The target is the ATP synthase epsilon chain from Methylomarinovum: MKLYVLLPERVLLETETVKVRAEAVDGHFCLEPRHVDFIAPLVPGVLSYVTPAGRTAYVAVDEGVLVKCGFEVRVSTFKAVAGDRLEILQAALAQEIRQLNEAEQATRSALARLESGILRQYGRLKTVLQ

The starting design is a 79-residue minibinder: MFLREAIEVLLDFAEKRASRKSPKQLEKLIRTFFRALASISAEEIEKEVKKRLKEKGGKYSKLLKKIAKNAIKEYKKNR

Predicted starting complex, target first:
């Protein structure tokens, strides 16, 4: 099974693999050569693949799509970094996710405070009007 | 068989991103997704994109539809 990791302007990786694991919006999945044709939108995460020699290697990927067609798996993403050291890739990815989560958490926290304020007002009115 | 589902996933994903990306970034995203379908001819991809936009066009913004049509046109040129 051939794995391609495609960036907008170049091929980052082209390698033989016997197994690919990645995270889609719905959760993790695993692809082997006999898996049926498959497409999944990906979240930022770490894709892992196993070489024919049995070694596990990793690719940190941004948002993208994975397509398995026959014995070819193509991952198309805006950003990716390949490596043999999972800890380094996880740290780099966690920093990027933390930056996104901080902005998203600020927005969600503001919305949650508004919702809680409205619910407290409504709850006080129900108690008074009893 | 598979192509229809792939185009649905692609266009739906791009629509969810349309408000958060510039038109150029969105076009680049869509063209990059077409590269993931490299086992399928650009002409077949074009047919399916046009079919989806015609049959389910109300699901997608006018901006996305314009960008998707331009993205497949550029993909065919650079293929």
């Amino acid at each position: 099974m051939k794995l391609y990791v495609l960036l907008p302007e170049r091929v980052l990786l082209e390698t033989e693999t016997v197994k690919v694991r990645a995270e889609a919006v719905d959760g993790h999945f695993c692809l082997e050569p006999r898996h049926v044709d498959f497409i999944a939108p990906l979240v930022p995460g770490v894709l892992s693949y196993v070489t024919p020699a049995g070694r596990t290697a990793y690719v940190a990927v941004d948002e993208g799509v994975l397509v398995k067609c026959g014995f070819e798996v193509r991952v198309s993403t805006f950003k990716a970094v390949a490596g043999d050291r999972l800890e380094i890739l996880q740290a780099a990815l966690a920093q990027e996710i933390r930056q996104l989560n901080e902005a998203e958490q600020a927005t969600r926290s503001a919305l949650a405070r508004l919702e809680s304020g409205i619910l407290r007002q409504y709850g006080r009115l129900k108690t008074v009007l009893q | 068989m598979f192509l229809r589902e792939a185009i649905e996933v692609l266009l739906d994903f791009a629509e969810k991103r349309a408000s958060r990306k510039s038109p150029k970034q969105l076009e680049k995203l869509i063209r990059t997704f077409f590269r993931a379908l490299a086992s399928i001819s650009a002409e077949e991809i074009e047919k399916e994109v046009k079919k989806r936009l015609k049959e389910k066009g109300g699901k997608y913004s006018k901006l996305l539809k314009k960008i998707a049509k331009n993205a497949i046109k550029e993909y065919k040129k650079n293929r």

The site spans several target strands and their adjoining loops. The binder's first helix rests on target Ile39, Pro41 and Val67, while its second lies along Pro8, Val65, Ser76 and Phe78. Beside this largely nonpolar surface, target Glu9 and Glu63 pair with basic binder side chains.

All structures and changes in binding here are computed, not measured. Each mutant is compared with the parent sequence, meaning the best design up to that point.

Is the K21R mutant predicted to bind the target more strongly?

Result: Yes, it appears to. In the loop after the binder's first helix, Lys21 only rests against target Phe78. Arg21 keeps that contact and adds salt bridges to target Asp62 and Glu63, probably because its broad guanidinium group can serve neighbouring carboxylates. The pose shifts, bringing binder Phe13 and Leu26 onto Phe78, though binder Arg35 loses a hydrogen bond. K21R is carried forward.

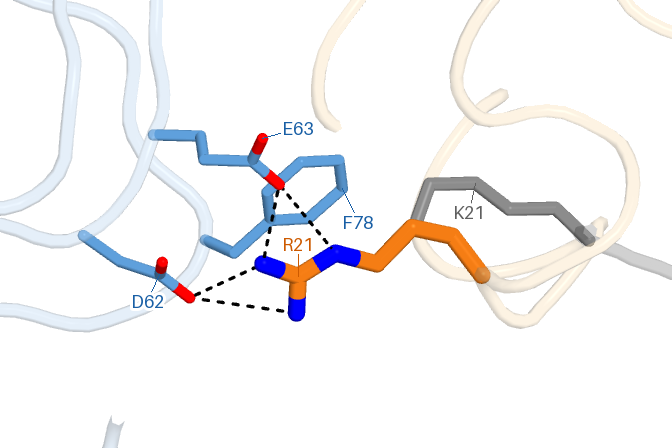
K21R beside target Asp62, Glu63 and Phe78, with the old side chain gray, the new one orange and target residues blue. In every panel, a dashed line is a polar contact in that particular model; some don't hold up in repeat predictions, and the text doesn't count them.

Does Q25F weaken the interaction between the binder and the target?

Result: Yes, the predicted interaction weakens greatly. Gln25, on the binder's second helix, lies against target Phe78. Another aromatic ring might seem a natural partner, but the mutant cannot be placed reliably on the target. The rigid ring may not fit where flexible glutamine does.

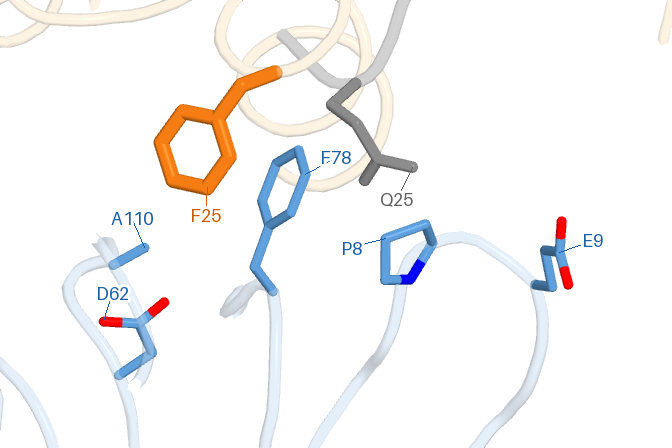
Q25F with target Pro8, Glu9, Asp62, Phe78 and Ala110.

Briefly, what does T32H do to binding?

Result: It improves predicted binding. Thr32, on the binder's second helix, touches only target Leu6. His32 also reaches target Leu7, Pro8, Ser76 and Phe78, and hydrogen bonds to the backbone of Leu6 and Thr77. Imidazole likely suits these strands by offering both a flat packing face and polar nitrogens. T32H joins the parent sequence.

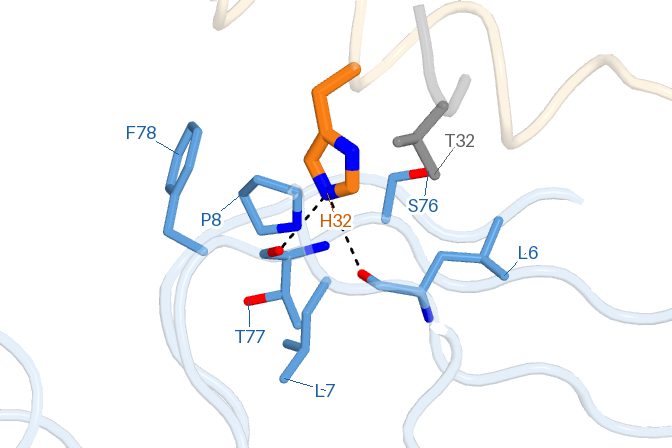
T32H among target Leu6, Leu7, Pro8, Ser76, Thr77 and Phe78.

Would S39N be preferred over the parent sequence for engaging the target?

Result: No, the parent is predicted to bind better. Binder loop residue Ser39 touches target Cys69 and hydrogen bonds to Glu72 and Arg74. Asn39 keeps all this and adds a bond to the Cys69 backbone, while binder Arg17 and Arg21 each lose a contact with target Glu63. An extra hydrogen bond does not guarantee a better interface.

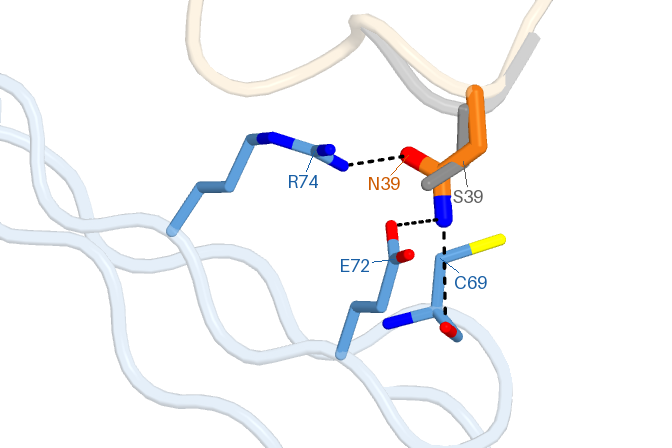
S39N near target Cys69, Glu72 and Arg74.

What is the binding consequence of F13Q+A36L+L37E?

Result: Decline, and the predicted drop is steep. In the parent, binder Phe13 covers target Pro41, Glu63 and Gly64, while binder Ala36 and Leu37 meet target Val67. The mutant has no dependable pose. Losing a ring, crowding a small position or putting charge against valine could each be responsible.

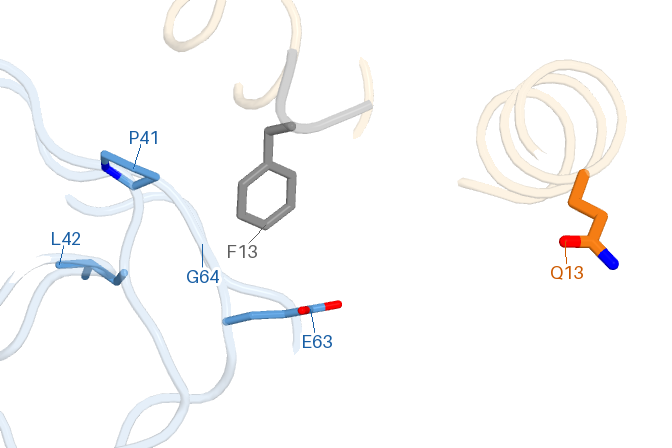
F13Q laid onto the parent's pose, with target Pro41, Leu42, Glu63 and Gly64.

What verdict does A38Q earn for binding the target?

Result: Neutral; predicted binding is flat. Alanine and glutamine at this binder loop position both lean on target Arg74. The same Glu63 contacts disappear as with S39N, so their loss alone is unlikely to explain that earlier decline. The parent keeps Ala38.

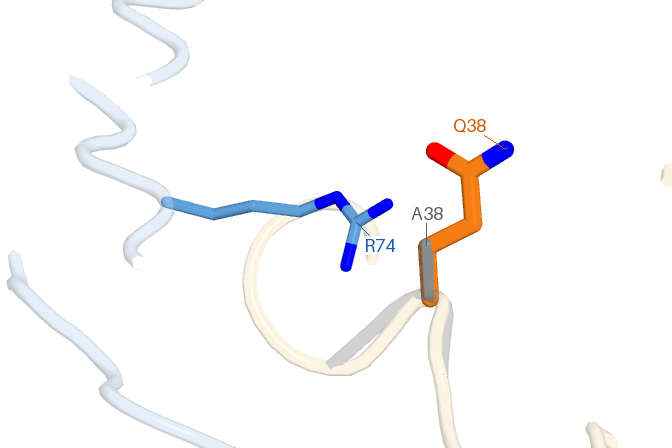
A38Q next to target Arg74.

Is F2Y+L29R+H32V predicted to bind the target more strongly?

Result: No, it appears to bind far more weakly. Binder Phe2 normally sits on target Asp37, Ile39 and Val67, binder Leu29 meets target Phe78, and binder His32 bonds to the target backbone. No convincing complex emerges for the mutant. Valine cannot make histidine's side-chain hydrogen bonds, and the other substitutions bring polarity to greasy contacts, but their effects cannot be separated.

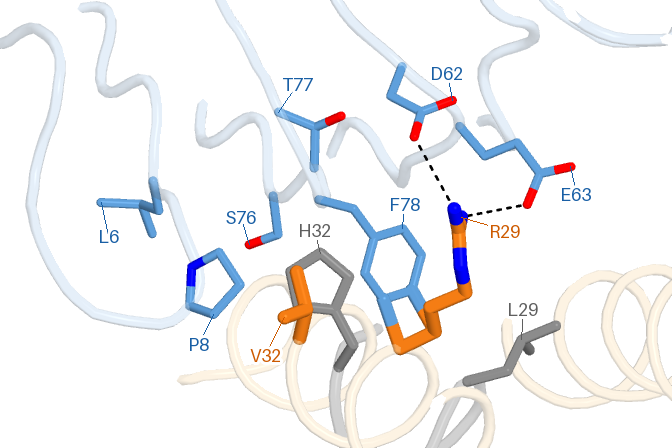
H32V and L29R with target Leu6, Pro8, Asp62, Glu63 and Ser76 to Phe78.

Does E5M+V9A+L10F weaken the interaction?

Result: Yes, severely, according to the prediction. Along the binder's first helix, Glu5 and Val9 touch target Ile39, Val9 also meets target Pro41, and Leu10 meets target Val65. The mutant's placement is uncertain. Shrinking one side chain while enlarging its neighbour may spoil the fit of this helix face.

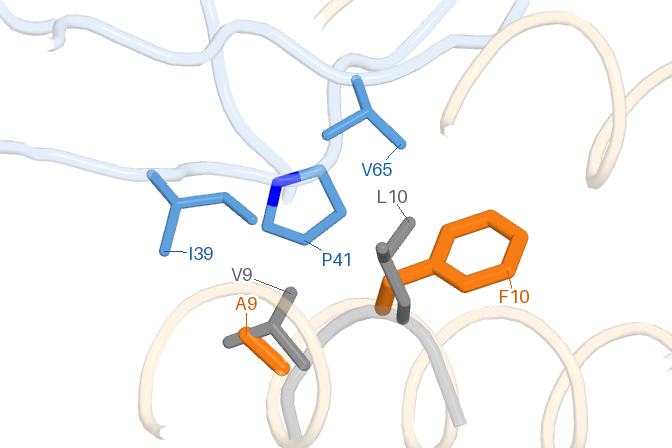
V9A and L10F with target Ile39, Pro41 and Val65.

In short, how does F33A+S39D+K62P affect binding?

Result: It improves computed binding. Binder Phe33 spans target Gly64, Val65, Ser76 and Phe78, whereas Ala33 only grazes Val67. Binder Asp39 gives up serine's contacts, and position 62, in the fourth helix, has no lasting target contact before or after.

The pose shifts: binder Phe13 gains target Val65 and Phe78, binder Arg20 pairs with target Glu63, and binder His32 loses some contacts. Removing the bulky ring may let the first helix settle in, though no substitution can be credited alone. All three are carried forward.

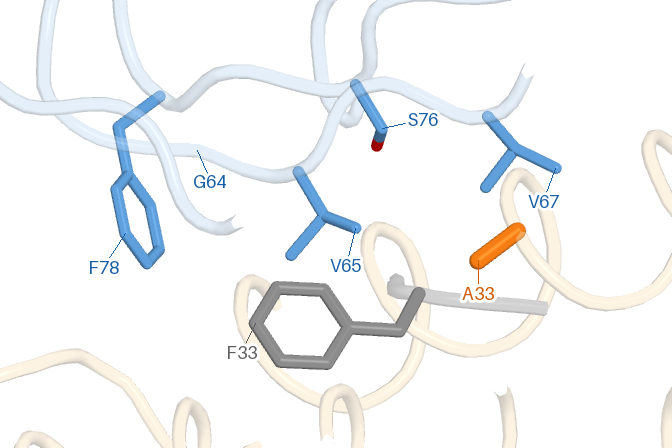
F33A with target Gly64, Val65, Val67, Ser76 and Phe78.

Would L63I be preferred over the parent sequence?

Result: No; neither is predicted to bind better. This position in the binder's fourth helix makes no persistent target contact with either side chain, which probably explains why the conservative swap goes unnoticed. Leu63 stays.

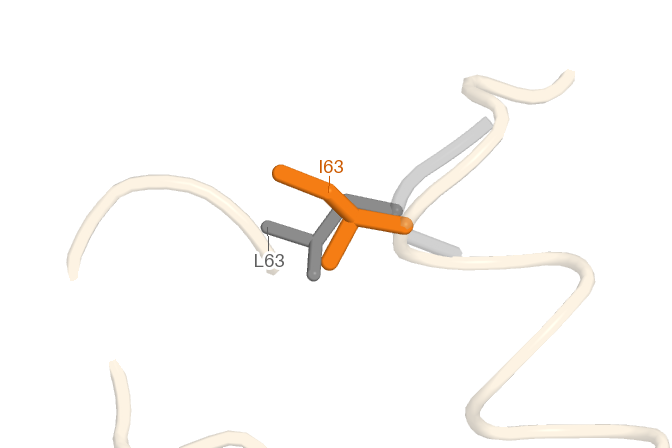
L63I, with no target residue close enough to draw.

What verdict describes the binding consequence of R17W+K28M+H32S?

Result: Decline, by a wide predicted margin. Binder Trp17 and Met28 still touch target Glu63 and Glu9, respectively, but cannot form the old salt bridges. Binder Ser32 bonds to target Ser76 in place of histidine's contacts with Leu6 and Leu7. Binder Phe13 also leaves target Glu63, Gly64 and Val65. The new packing apparently cannot repay these combined losses.

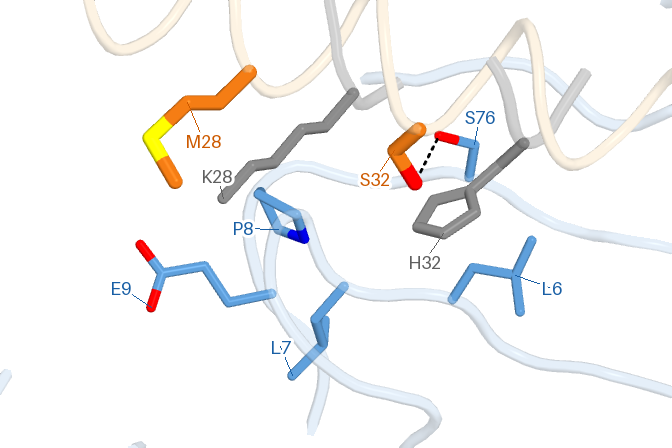
H32S and K28M with target Leu6 to Glu9 and Ser76.

What is the verdict on A38T for binding the target?

Result: Unfavourable; predicted binding falls sharply. Binder Ala38 just brushes target Cys69, while Thr38 gains a hydrogen bond to target Arg74, so the contacts do not explain the drop. Since glutamine is tolerated here in an earlier parent, branching near the loop's backbone is a likelier cause than size alone.

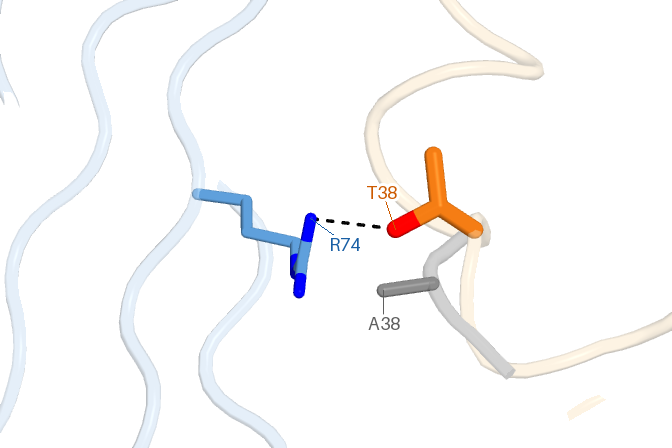
A38T near target Arg74, with the old binder laid onto the new pose.

Is S19R predicted to bind the target more strongly?

Result: No, it appears comparable. Binder loop residue Ser19 has no stable partner on the target, and Arg19 merely skims target Leu111. Extra positive charge seems to offer little without a carboxylate to meet, and the substitution is not kept.

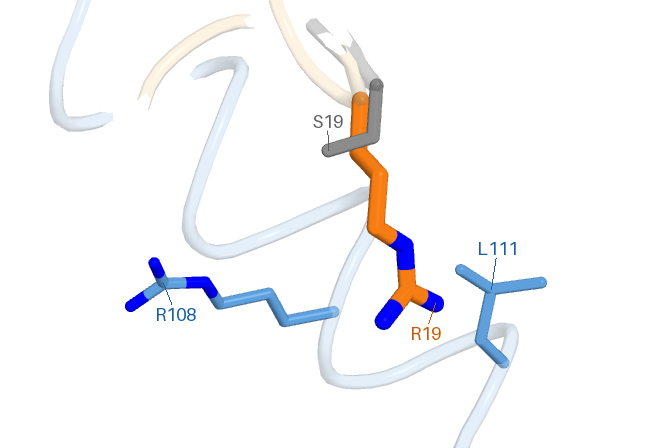
S19R with target Arg108 and Leu111.

Does R21K+H32T+F34I weaken the interaction?

Result: Yes, the modelled interaction is much weaker. Binder Lys21 still touches target Phe78 but lacks arginine's salt bridges to Asp62 and Glu63. Binder Thr32 keeps target Leu6 and trades a hydrogen bond to the Leu7 backbone for one to Ser76. Binder position 34 has no regular contact either way. Undoing two individually helpful substitutions is the likely cause, although F34I may contribute.

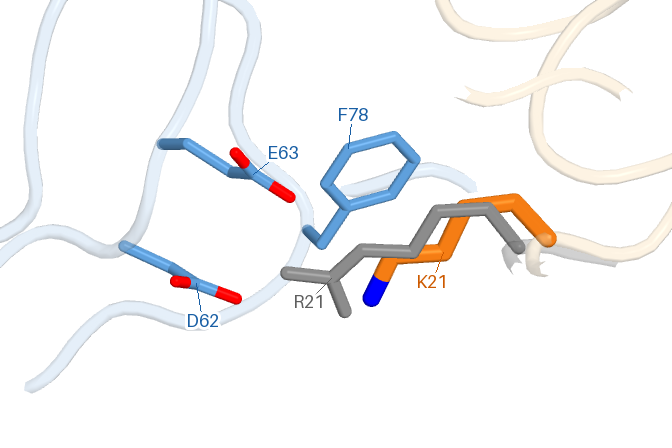
R21K beside target Asp62, Glu63 and Phe78.

Briefly, what does L29Y do to binding?

Result: It badly impairs predicted binding. Binder Leu29 fits against target Ser76, Thr77 and Phe78, with a backbone hydrogen bond to Ser76. Tyr29 retains only Phe78. The pose shifts, and although binder His32 gains contacts, binder Phe13 loses target Glu63, Gly64 and Val65. Tyrosine is probably too large to let both helices sit as before.

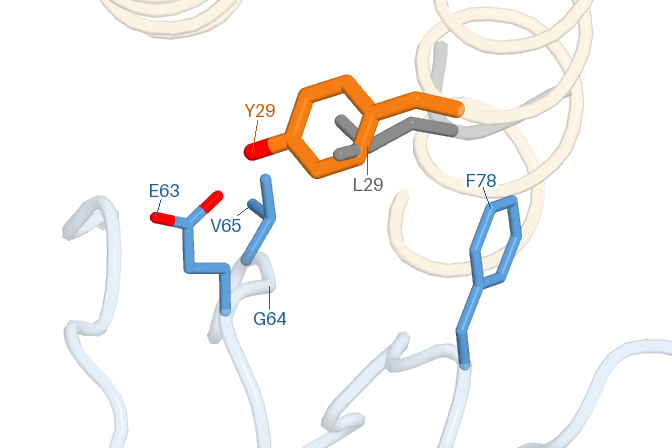
L29Y with target Glu63, Gly64, Val65 and Phe78, the old binder laid onto the new pose.

Would R20Q+R21W+A33L be preferred over the parent sequence?

Result: No, the parent is expected to bind better. Binder Gln20 loses the salt bridge to target Glu63, and binder Trp21 keeps target Phe78 but cannot pair with Asp62 or Glu63. Binder Leu33 gains target Val65. Stripping positive charge from the loop facing these acids plausibly outweighs that packing, though added bulk at position 33 could also hurt.

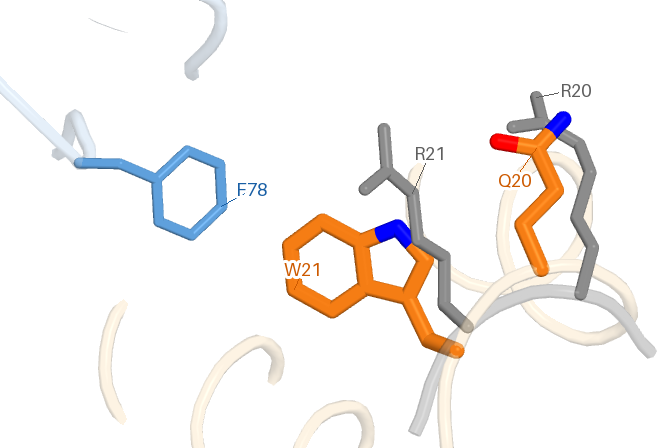
R21W and R20Q near target Phe78, with the old binder laid onto the new pose.

What effect does K28I have on binding?

Result: None, as far as the prediction shows. Lys28, on the binder's second helix, touches target Pro8 and forms a salt bridge with Glu9. Ile28 keeps only Pro8, and binder His32 loses its hydrogen bond to target Leu7. Both polar contacts seem dispensable here, perhaps because water can replace them. The parent is unchanged.

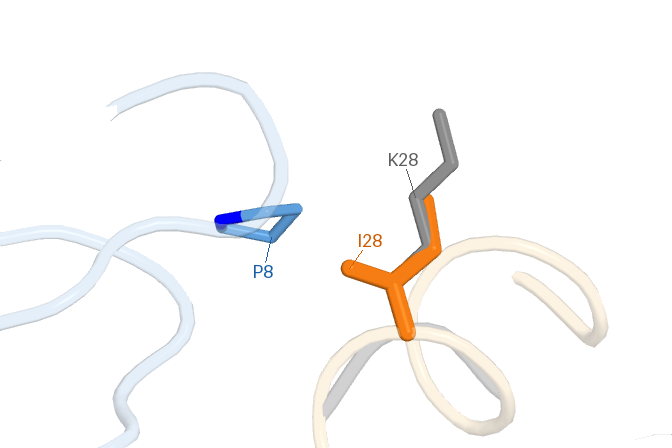
K28I near target Pro8, with the old binder laid onto the new pose.

What verdict does S19E earn for binding the target?

Result: Neutral; computed binding holds level. Neither serine nor glutamate at this binder loop position engages the target consistently. With arginine also making no difference, the position seems indifferent to charge, and Ser19 stays.

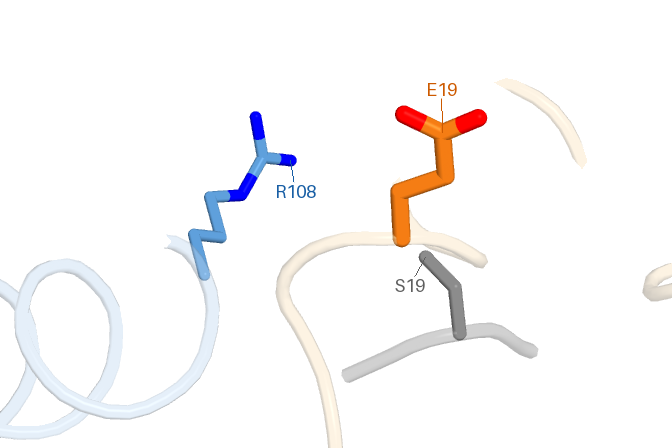
S19E with target Arg108.

The best design overall carries K21R+T32H+F33A+S39D+K62P. Its interface is modelled with confidence, and it is predicted to bind far better than the start.

Its sequence is: MFLREAIEVLLDFAEKRASRRSPKQLEKLIRHAFRALADISAEEIEKEVKKRLKEKGGKYSPLLKKIAKNAIKEYKKNR

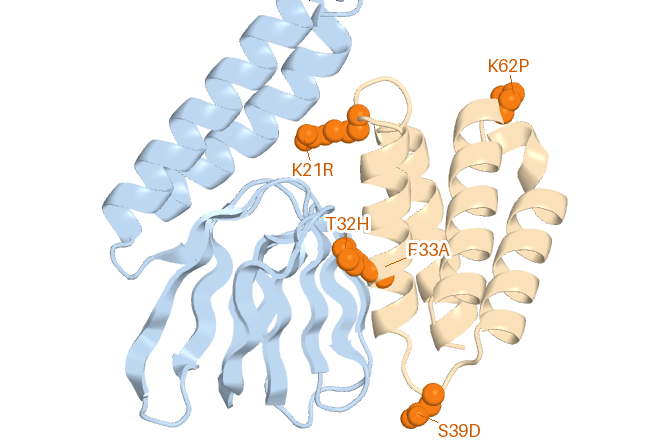
The final complex, with the target pale blue, the binder pale orange and side chains that differ from the start as orange spheres.

What does this target want from a binder? The predictions favour a closely fitted nonpolar face. On the binder's first helix, Phe2, Ala6 and Val9 gather around target Ile39, while Phe13 covers target Gly64, Val65 and Phe78. On the second, Gln25, Leu26 and Leu29 surround target Phe78, and small Ala36 meets target Val67 and Arg74. Support for the first-helix residues and Ala36 comes from contacts and combined substitutions, as does the case for alanine at binder position 33.

The predictions also favour positive charge that actually reaches target Asp62 and Glu63. Arginine outperforms lysine at binder position 21, with Arg17 and Arg20 completing the cluster. At binder position 32 they favour histidine, which can both pack against and hydrogen bond to the target strand carrying Leu6 and Leu7.

The changes to avoid, on these predictions, are large aromatic rings at binder positions 25 and 29, threonine at 38, asparagine at 39, and combinations that strip the arginine cluster or reshape the nonpolar face. Binder positions 19, 28 and 63 tolerate the single substitutions tried, with no predicted gain.